# Fitting a minibinder to the helices and strand edge of PYRAB00550

A site that mixes hydrophobic side chains, charged groups and an exposed strand edge poses a chemical problem: a binder must cover the nonpolar surface while supplying partners for the polar groups it takes out of water. The target here, the uncharacterized HTH-type transcriptional regulator PYRAB00550 from Pyrococcus abyssi, presents such a site.

Target sequence: MAGIDEIDEIIVRELRKNSRITLTELGKKVGLTASAVKNRIEKLEKLGVIKGYSAVVDTSFFGEFLTAIIEVELVDPEAPDLAKVLQPILRMRNISDVYKKSGEFQLAIRGTFRDVDSLNSFLKDLRKVYLKNLARRMRVSIVLENFKEAGVILK

The starting design is a 67-residue minibinder that meets it with two helices and a C-terminal tail.

Starting sequence: MLVRDMSDEEIKEYFEKMFKTLDKIKARSDNPEIIQMKREAVRELYEYILKAKNSKDSLADVELDDN

Structure prediction before any mutation:
């Protein structure tokens, strides 16, 4: 891939494994100074190879006990720019993943909720406020156990 | 199948599978109190769905996926 060399690939691999690795430790693995590693990481960020950083958190410690996967069958999958319609949802801190996907249900949303009332409120707003006439059917699944999230093995 | 089209027994069977799974997870969890809170939240969802399935509630208009 243009502008990405073997050292960059190793750096990305290590960061995917543990992004708290120090620049010094990473430098030892690839034979570079901490400063040189920092420059490579900044390049990878500017190129969009590294899209961002976040912590994977067990939100049940903060009272969010329901994790749901919500799928939506869109009335017209070729409808206008879905990303624009989804902007309010993308900004919600309790929504961790949003995908347009193949299959019967073209939109998939993963979120964490305190209780049934908050889940129900989100489903109401999703249908009535955000998607409006774009949503034909919605399907809800409850996540019972999370084994791996965003590359982090959880158990 | 829409929640509104499910019998009470179908809803019960769907949630019983989840309760059995959560009980197994709790038994091997380092933090069983949190799993118990998750189980309670699922039980509240179950009870809510039983009441809401015959109403115009948002949850009556969703489908439950197969376990």
């Amino acid at each position: 891939m243009a502008g990405i060399d073997e050292i960059d690939e190793i750096i990305v691999r290590e960061l995917r494994k543990n992004s708290r690795i120090t620049l010094t430790e990473l430098g030892k693995k690839v034979g570079l100074t901490a400063s040189a590693v920092k420059n490579r990481i900044e390049k990878l960020e500017k190129l969009g190879v590294i899209k961002g950083y976040s912590a994977v958190v067990d939100t049940s410690f903060f009272g969010e006990f329901l994790t749901a996967i919500i799928e939506v069958e869109l009335v017209d999958p070729e409808a206008p720019d879905l990303a624009k319609v989804l902007q309010p949802i993308l900004r919600m801190r309790n929504i961790s993943d949003v995908y347009k996907k193949s299959g019967e249900f073209q939109l998939a949303i993963r979120g964490t909720f305190r209780d049934v009332d908050s889940l129900n409120s989100f489903l109401k707003d999703l249908r009535k406020v955000y998607l409006k006439n774009l949503a034909r059917r919605m399907r809800v699944s409850i996540v019972l156990e999370n084994f791996k999230e965003a590359g982090v093995i959880l158990k | 199948m829409l929640v509104r089209d499910m019998s009470d027994e179908e809803i019960k069977e769907y949630f019983e599978k989840m309760f059995k799974t959560l009980d197994k997870i709790k038994a091997r969890s380092d933090n069983p109190e949190i799993i118990q809170m998750k189980r309670e939240a699922v039980r509240e969802l179950y009870e809510y769905i039983l009441k809401a399935k015959n109403s115009k509630d948002s949850l009556a208009d969703v489908e439950l996926d197969d376990n």

All structures and changes in binding described here are computed, not measured. Each variant is made from the best design so far, the incumbent, and compared with it. Substitutions are always in the binder, and target residues are identified as such.

## 1. M37Y + D65Y

M37, on the second helix, rests against target F65. In the tail, D65 forms a salt bridge with target R139 and a hydrogen bond with target S141, but lies near the like charge of target E71.

The pair is computed to be unfavorable. Y37 keeps the same partner, while Y65 trades its polar side-chain contacts for packing and gains a backbone hydrogen bond with target V140. Either ring may be too bulky for its position.

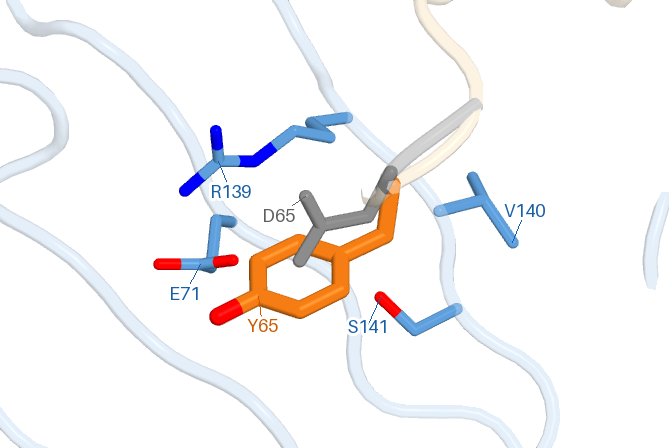
D65Y, with the old side chain in gray, the new one in orange, and target E71, R139, V140 and S141 in blue. These views use one predicted model apiece and draw its polar contacts as dashes; the text goes by what most predictions agree on, which may be fewer bonds.

## 2. Y48H

Y48, on the second helix, touches target V116 and hydrogen-bonds to target N120.

Histidine is computed to be favorable, and this variant becomes the incumbent. H48 retains only the contact with target V116, while binder S58 gains one with target L123. The smaller ring may leave the tail more room to settle against the target helix.

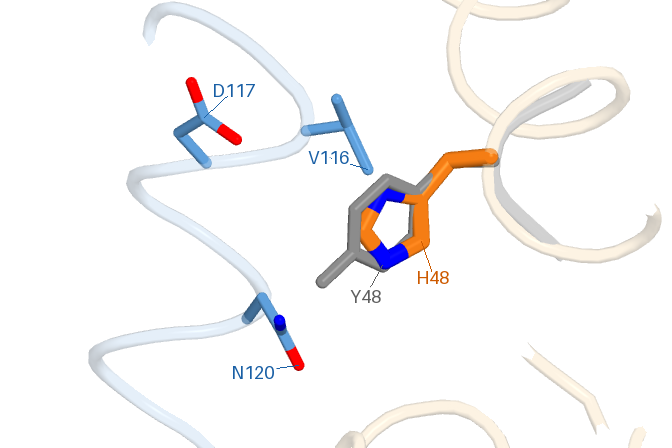
Y48H beside target V116, D117 and N120.

## 3. I25R + M37K + S58K

I25, on the first helix, lies against target L144 and E145, and M37 against target F65. In the tail, S58 touches target L123 and K124, and its backbone hydrogen-bonds to target N120.

The computed effect is unfavorable. R25 exchanges packing against target L144 for a hydrogen bond to its backbone, K37 keeps its partner, and K58 shifts to target K128. The tail's hydrogen bonds to target N120 disappear, a plausible cost alongside the lost hydrophobic contact.

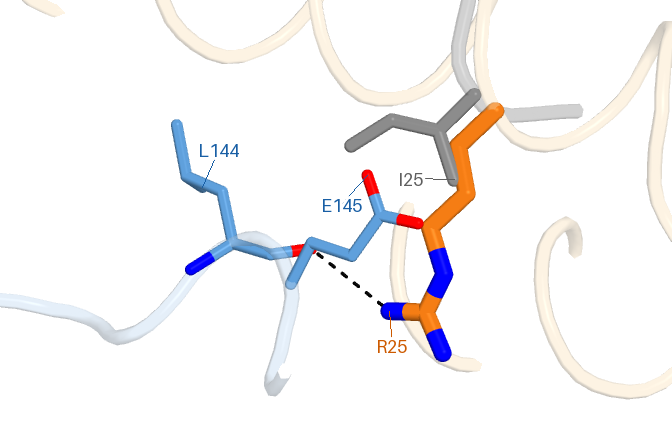
I25R with target L144 and E145.

## 4. M18A + H48Y + S58P + L59M

M18, on the first helix, contacts target L144, and H48 contacts target V116. S58 and L59 both touch target L123 and bond to target N120 through their backbones.

Together the substitutions are computed to be unfavorable. Y48 regains its hydrogen bond to target N120, but binder positions 57, 58 and 59 lose theirs. Variant 2 suggests that restoring tyrosine accounts for part of the decline.

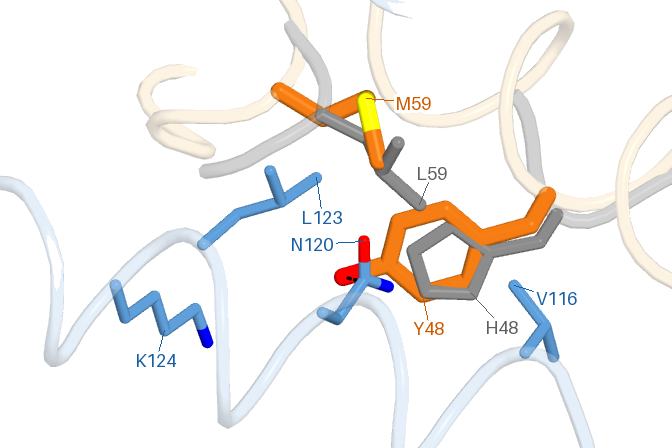
H48Y and L59M near target V116, N120, L123 and K124.

## 5. K38V + A41I + V42M + S58I

On the second helix, K38 touches target F65, A41 meets target F65 and L66, and V42 grazes target L66 and I142. S58 lies against target L123 and K124.

This variant is computed to be strongly unfavorable. No reliable bound arrangement emerges, so new contacts cannot be assigned. Larger side chains at positions 41 and 42 may keep the helix from seating.

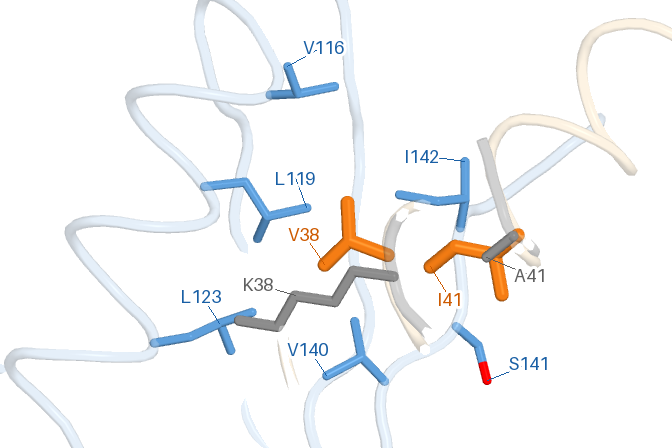
A41I and K38V, with the old binder laid onto the new pose, near target V116, L119, L123, V140 and I142.

## 6. D57L

D57, in the tail, hydrogen-bonds to target N120.

This lone substitution is computed to be strongly unfavorable. L57 only brushes target N120, and binder K38 loses contact with target F65. Leucine resembles aspartate in shape but its side chain cannot accept a hydrogen bond, so the polar group probably helps position the tail.

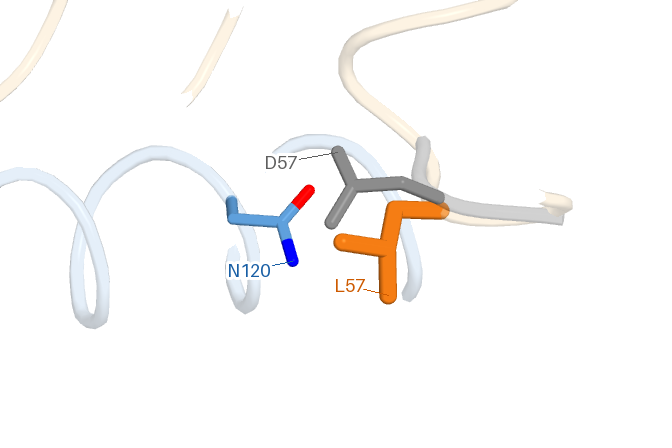
D57L next to target N120.

## 7. M37R + K38R + S58T + L59M

M37 and K38 both lean on target F65, while S58 and L59 together cover target N120, L123 and K124.

The computed result is neutral, and the incumbent stays. R38 now hydrogen-bonds to the backbone of target L144, and T58 and M59 keep similar packing, but binder A41 loses target F65 and L66. Gains and losses may cancel.

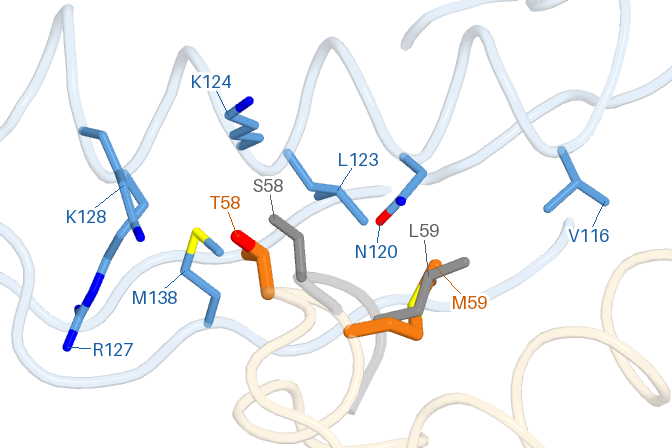
S58T and L59M with target N120, L123, K124 and their neighbors.

## 8. I25N + A41F + L59Q

I25 covers target L144 and E145, A41 adjoins target F65 and L66, and L59 meets target N120 and L123.

The set is computed to be strongly unfavorable, and the binder cannot be placed with confidence. Making two hydrophobic interface residues polar could be responsible, as could forcing a ring into the space of a methyl group.

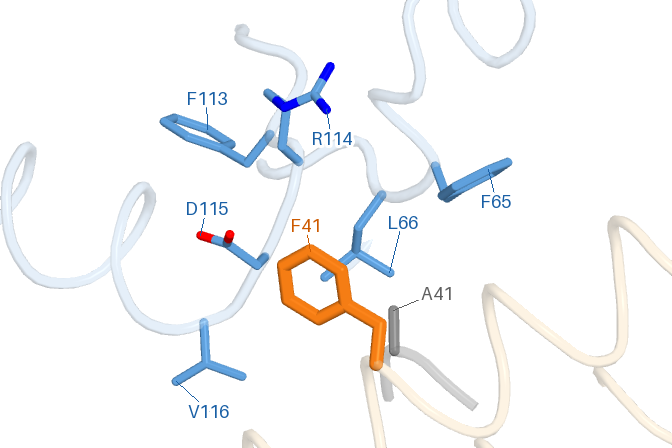
A41F among target F65, L66, F113 and V116.

## 9. I49L + L59M

I49, on the second helix, has no persistent contact with the target. L59 touches target N120 and L123.

Predicted binding is essentially unchanged, so neither substitution is kept. L49 remains away from the interface, while M59 extends to target V116 and L119 and binder S58 loses target L123. Wider reach alone does not ensure a gain.

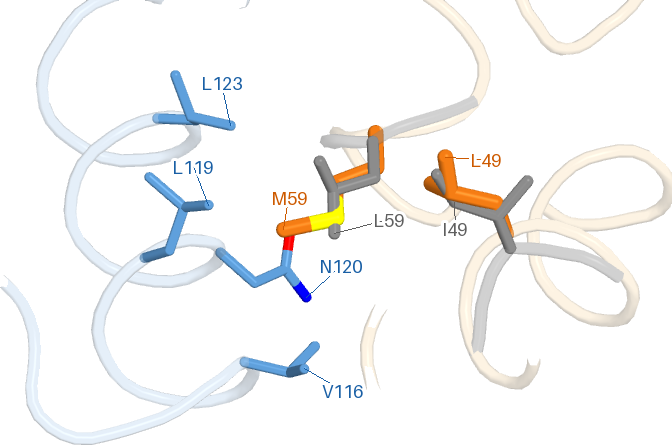
L59M and I49L with target V116, L119, N120 and L123.

## 10. A41Y

The methyl group of A41 sits against target F65 and L66.

Tyrosine is computed to be unfavorable, although it keeps both partners and also reaches target D115. This isolated change suggests that the position has little room to spare, which may also bear on variants 5 and 8.

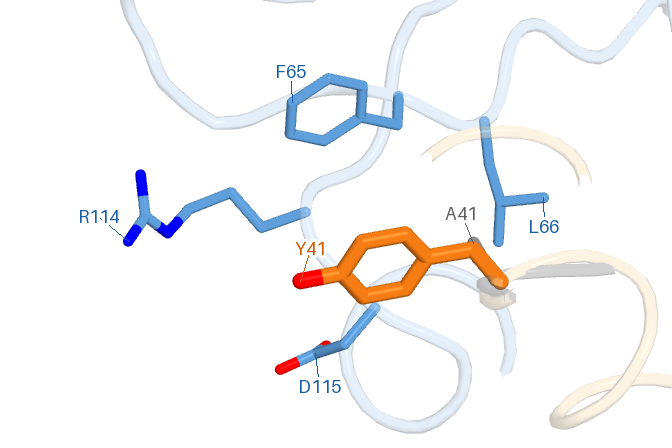
A41Y beside target F65, L66, R114 and D115.

## 11. L22Y + E44W + E63I

L22, on the first helix, touches target L144, and E44, on the second, skims target V116. In the tail, E63 forms a salt bridge with target R137 and pairs its backbone with target M138 and V140.

The combination is computed to be neutral and is not retained. Y22 and W44 keep the old contacts. I63 preserves the backbone pairing and lies against target F105, R137 and R139, perhaps offsetting the lost salt bridge.

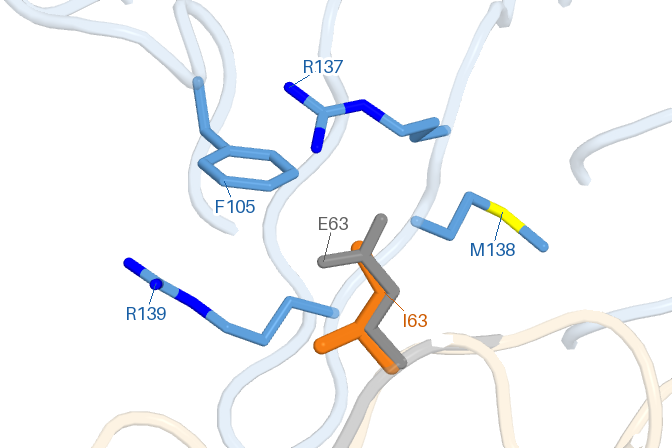
E63I with target F105, R137, M138 and R139.

## 12. A41P + S58E

A41 contacts target F65 and L66, and the S58 side chain lies by target L123 and K124.

The change is computed to be unfavorable, even though P41 keeps its partners and E58 adds a salt bridge with target R127 and contact with target M138. The contacts do not explain this. Proline, which lacks an amide hydrogen, may strain the second helix.

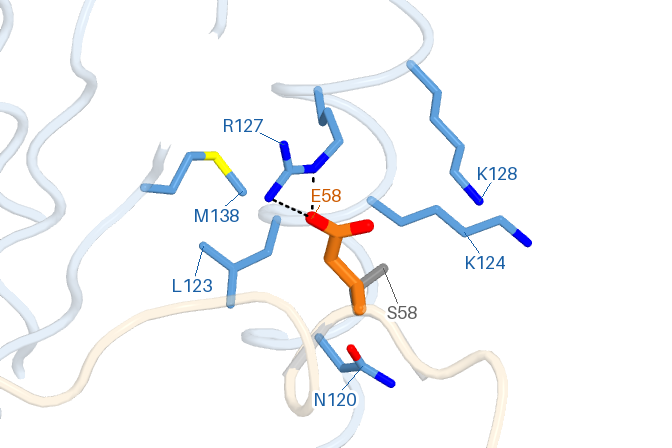
S58E near target L123, K124, R127 and M138.

## 13. E44Q + D65A

E44 makes marginal contact with target V116. D65 engages target R139 and S141 through its side chain and target V140 through its backbone.

These substitutions are computed to be favorable, and both are carried forward. Q44 remains peripheral, while A65 keeps the backbone bond and rests against target R139 and S141. Removing carboxylates may lower the cost of shedding water by more than the salt bridge was worth, though neither substitution is tested alone.

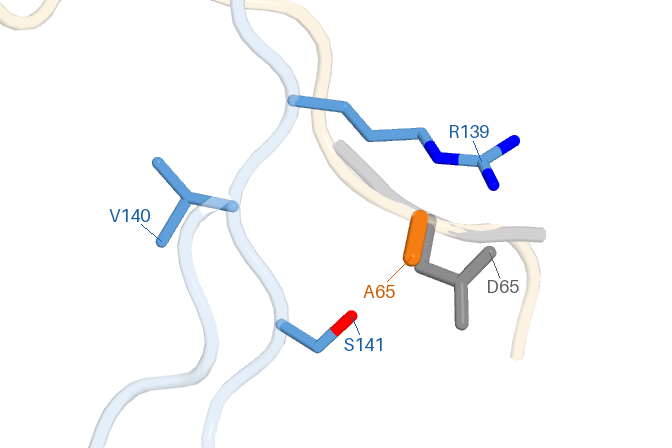
D65A alongside target R139, V140 and S141.

## 14. M37R + I49L + S58I + D66P

M37 touches target F65, and S58 touches target L123 and K124. Neither I49 nor the tail residue D66 has a steady partner.

The variant is computed to be slightly favorable and becomes the incumbent. I58 spreads across target N120, L123, K124, R127 and M138, R37 keeps its partner, and P66 grazes target R139. The added packing may narrowly outweigh the backbone hydrogen bonds lost at binder L59 and D61, but the credit cannot be divided.

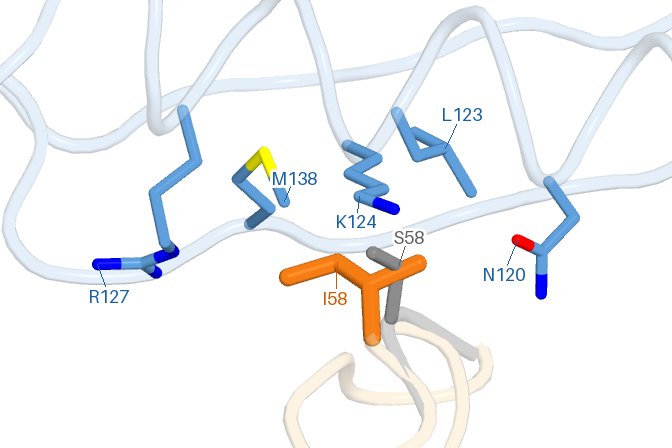
S58I among target N120, L123, K124, R127 and M138.

## 15. K38W + H48S + L64M

K38 lies on target F65, and H48 touches target V116 and now bonds to target N120. In the tail, L64 lightly contacts target R139 and V140.

The computed outcome is strongly unfavorable. W38 reaches target F65, V143, L144 and E145, but binder A41 loses its contacts and S48 scarcely reaches target V116. M64 stays marginal. The indole may wedge the helix away while serine leaves a gap.

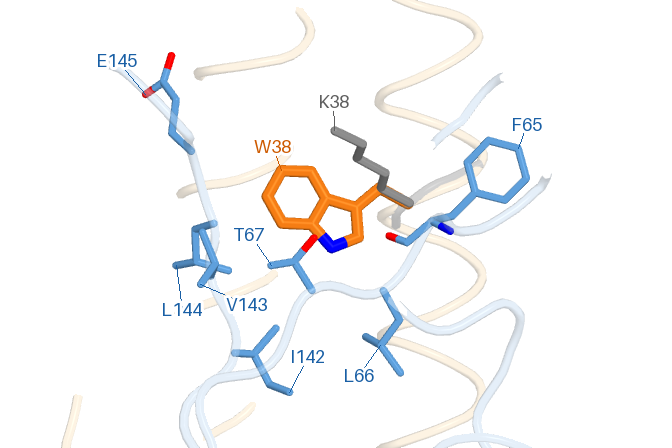
K38W with target F65, L66, V143, L144 and E145.

## 16. R37M + I58P

R37 contacts target F65, and I58 spans the target surface from N120 to R127, along with target M138.

This pair is computed to be neutral, leaving the incumbent in place. M37 keeps its partner. P58 gives up target R127 and M138, but the backbone hydrogen bonds of binder L59 and D61 return, which may compensate.

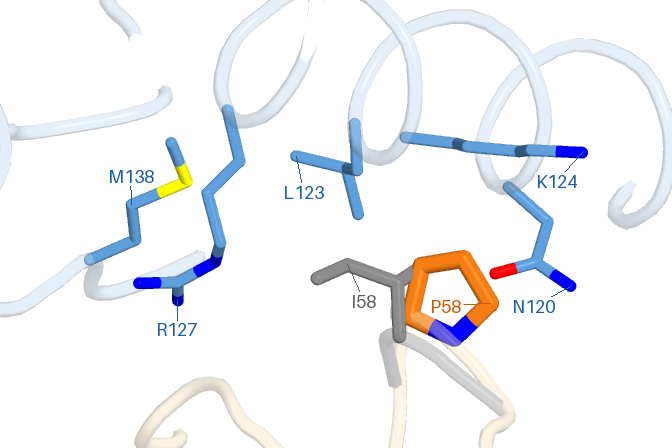
I58P beside target N120, L123, K124, R127 and M138.

## 17. R37K + L59M + A65G

R37 meets target F65, L59 meets target N120 and L123, and A65 lies against target R139 and S141.

The three together are computed to be favorable and enter the incumbent. K37 keeps its partner, M59 adds target L119, and G65 retains only the backbone bond to target V140. Glycine's flexibility may ease strand pairing. Since L59M also appears in neutral and unfavorable variants, any benefit from it probably depends on context.

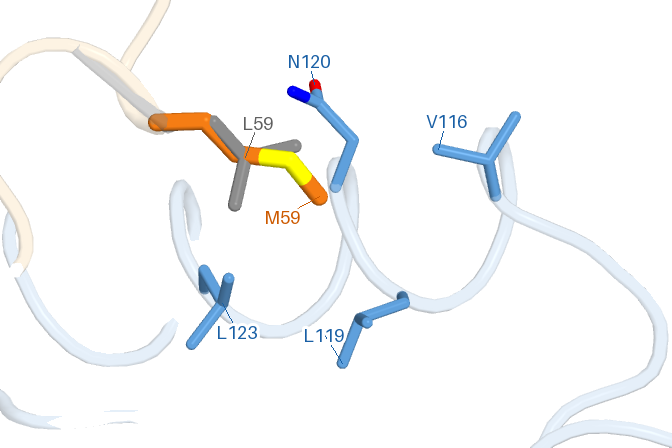
L59M near target V116, L119, N120 and L123.

## 18. I34N + I58M + E63D

I34, on the second helix, touches target F61. I58 covers target L123, K124, R127 and M138, and E63 forms its salt bridge with target R137.

The result is computed to be unfavorable. N34 leaves target F61 to hydrogen-bond with target S60, M58 keeps the same partners, and D63 adds a salt bridge with target R139, while binder G65 loses its backbone bond. The new polar contacts apparently do not repay the lost packing and strand pairing.

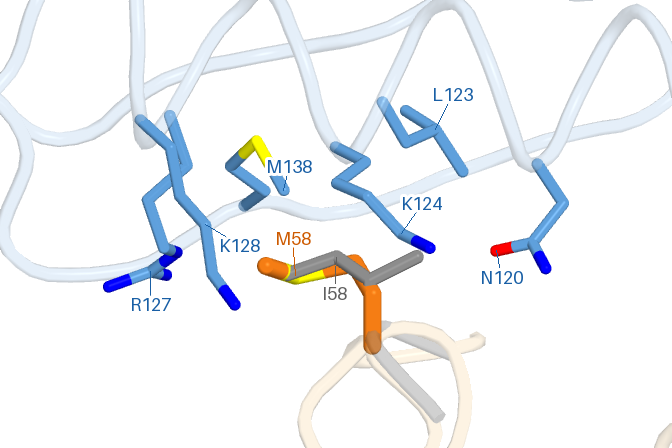
I58M with target L123, K124, R127 and M138.

## The final design and what the target favors

The best design is variant 17, which carries M37K + E44Q + Y48H + I49L + S58I + L59M + D65G + D66P. Its predicted binding is far better than that of the starting design, and its interface is modelled with confidence.

Final sequence: MLVRDMSDEEIKEYFEKMFKTLDKIKARSDNPEIIQKKREAVRQLYEHLLKAKNSKDIMADVELGPN

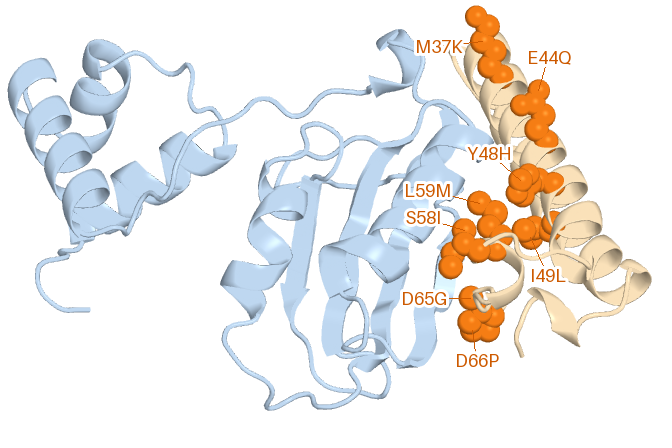
The final complex, with the target in pale blue, the binder in pale orange, and side chains that differ from the start as orange spheres.

On the binder's helices, the predictions favor keeping a hydrophobic face: M18, L22 and I25 around target L144, I34 on target F61, and L45 between target V116 and I142. Binder R28 adds a salt bridge with target E145, and K37 and K38 lie along target F65. Alanine is preferred at position 41, and histidine over tyrosine at 48.

In the tail, they favor aspartate at 57 as a partner for target N120, with nonpolar side chains at 58 and 59 over target L123. The backbone at 63 and 65 pairs with the target strand at M138 and V140, and a small, uncharged residue suits 65. The preferences at 58, 59 and 65 are less certain because they rest on combined substitutions.

The predictions argue most directly against leucine at 57 and bulk at 41, and more tentatively against proline at 41, tryptophan at 38 and polar replacements at 25, 34 and 59. Extra contacts appear to help little when they disturb the seating of the helix or tail.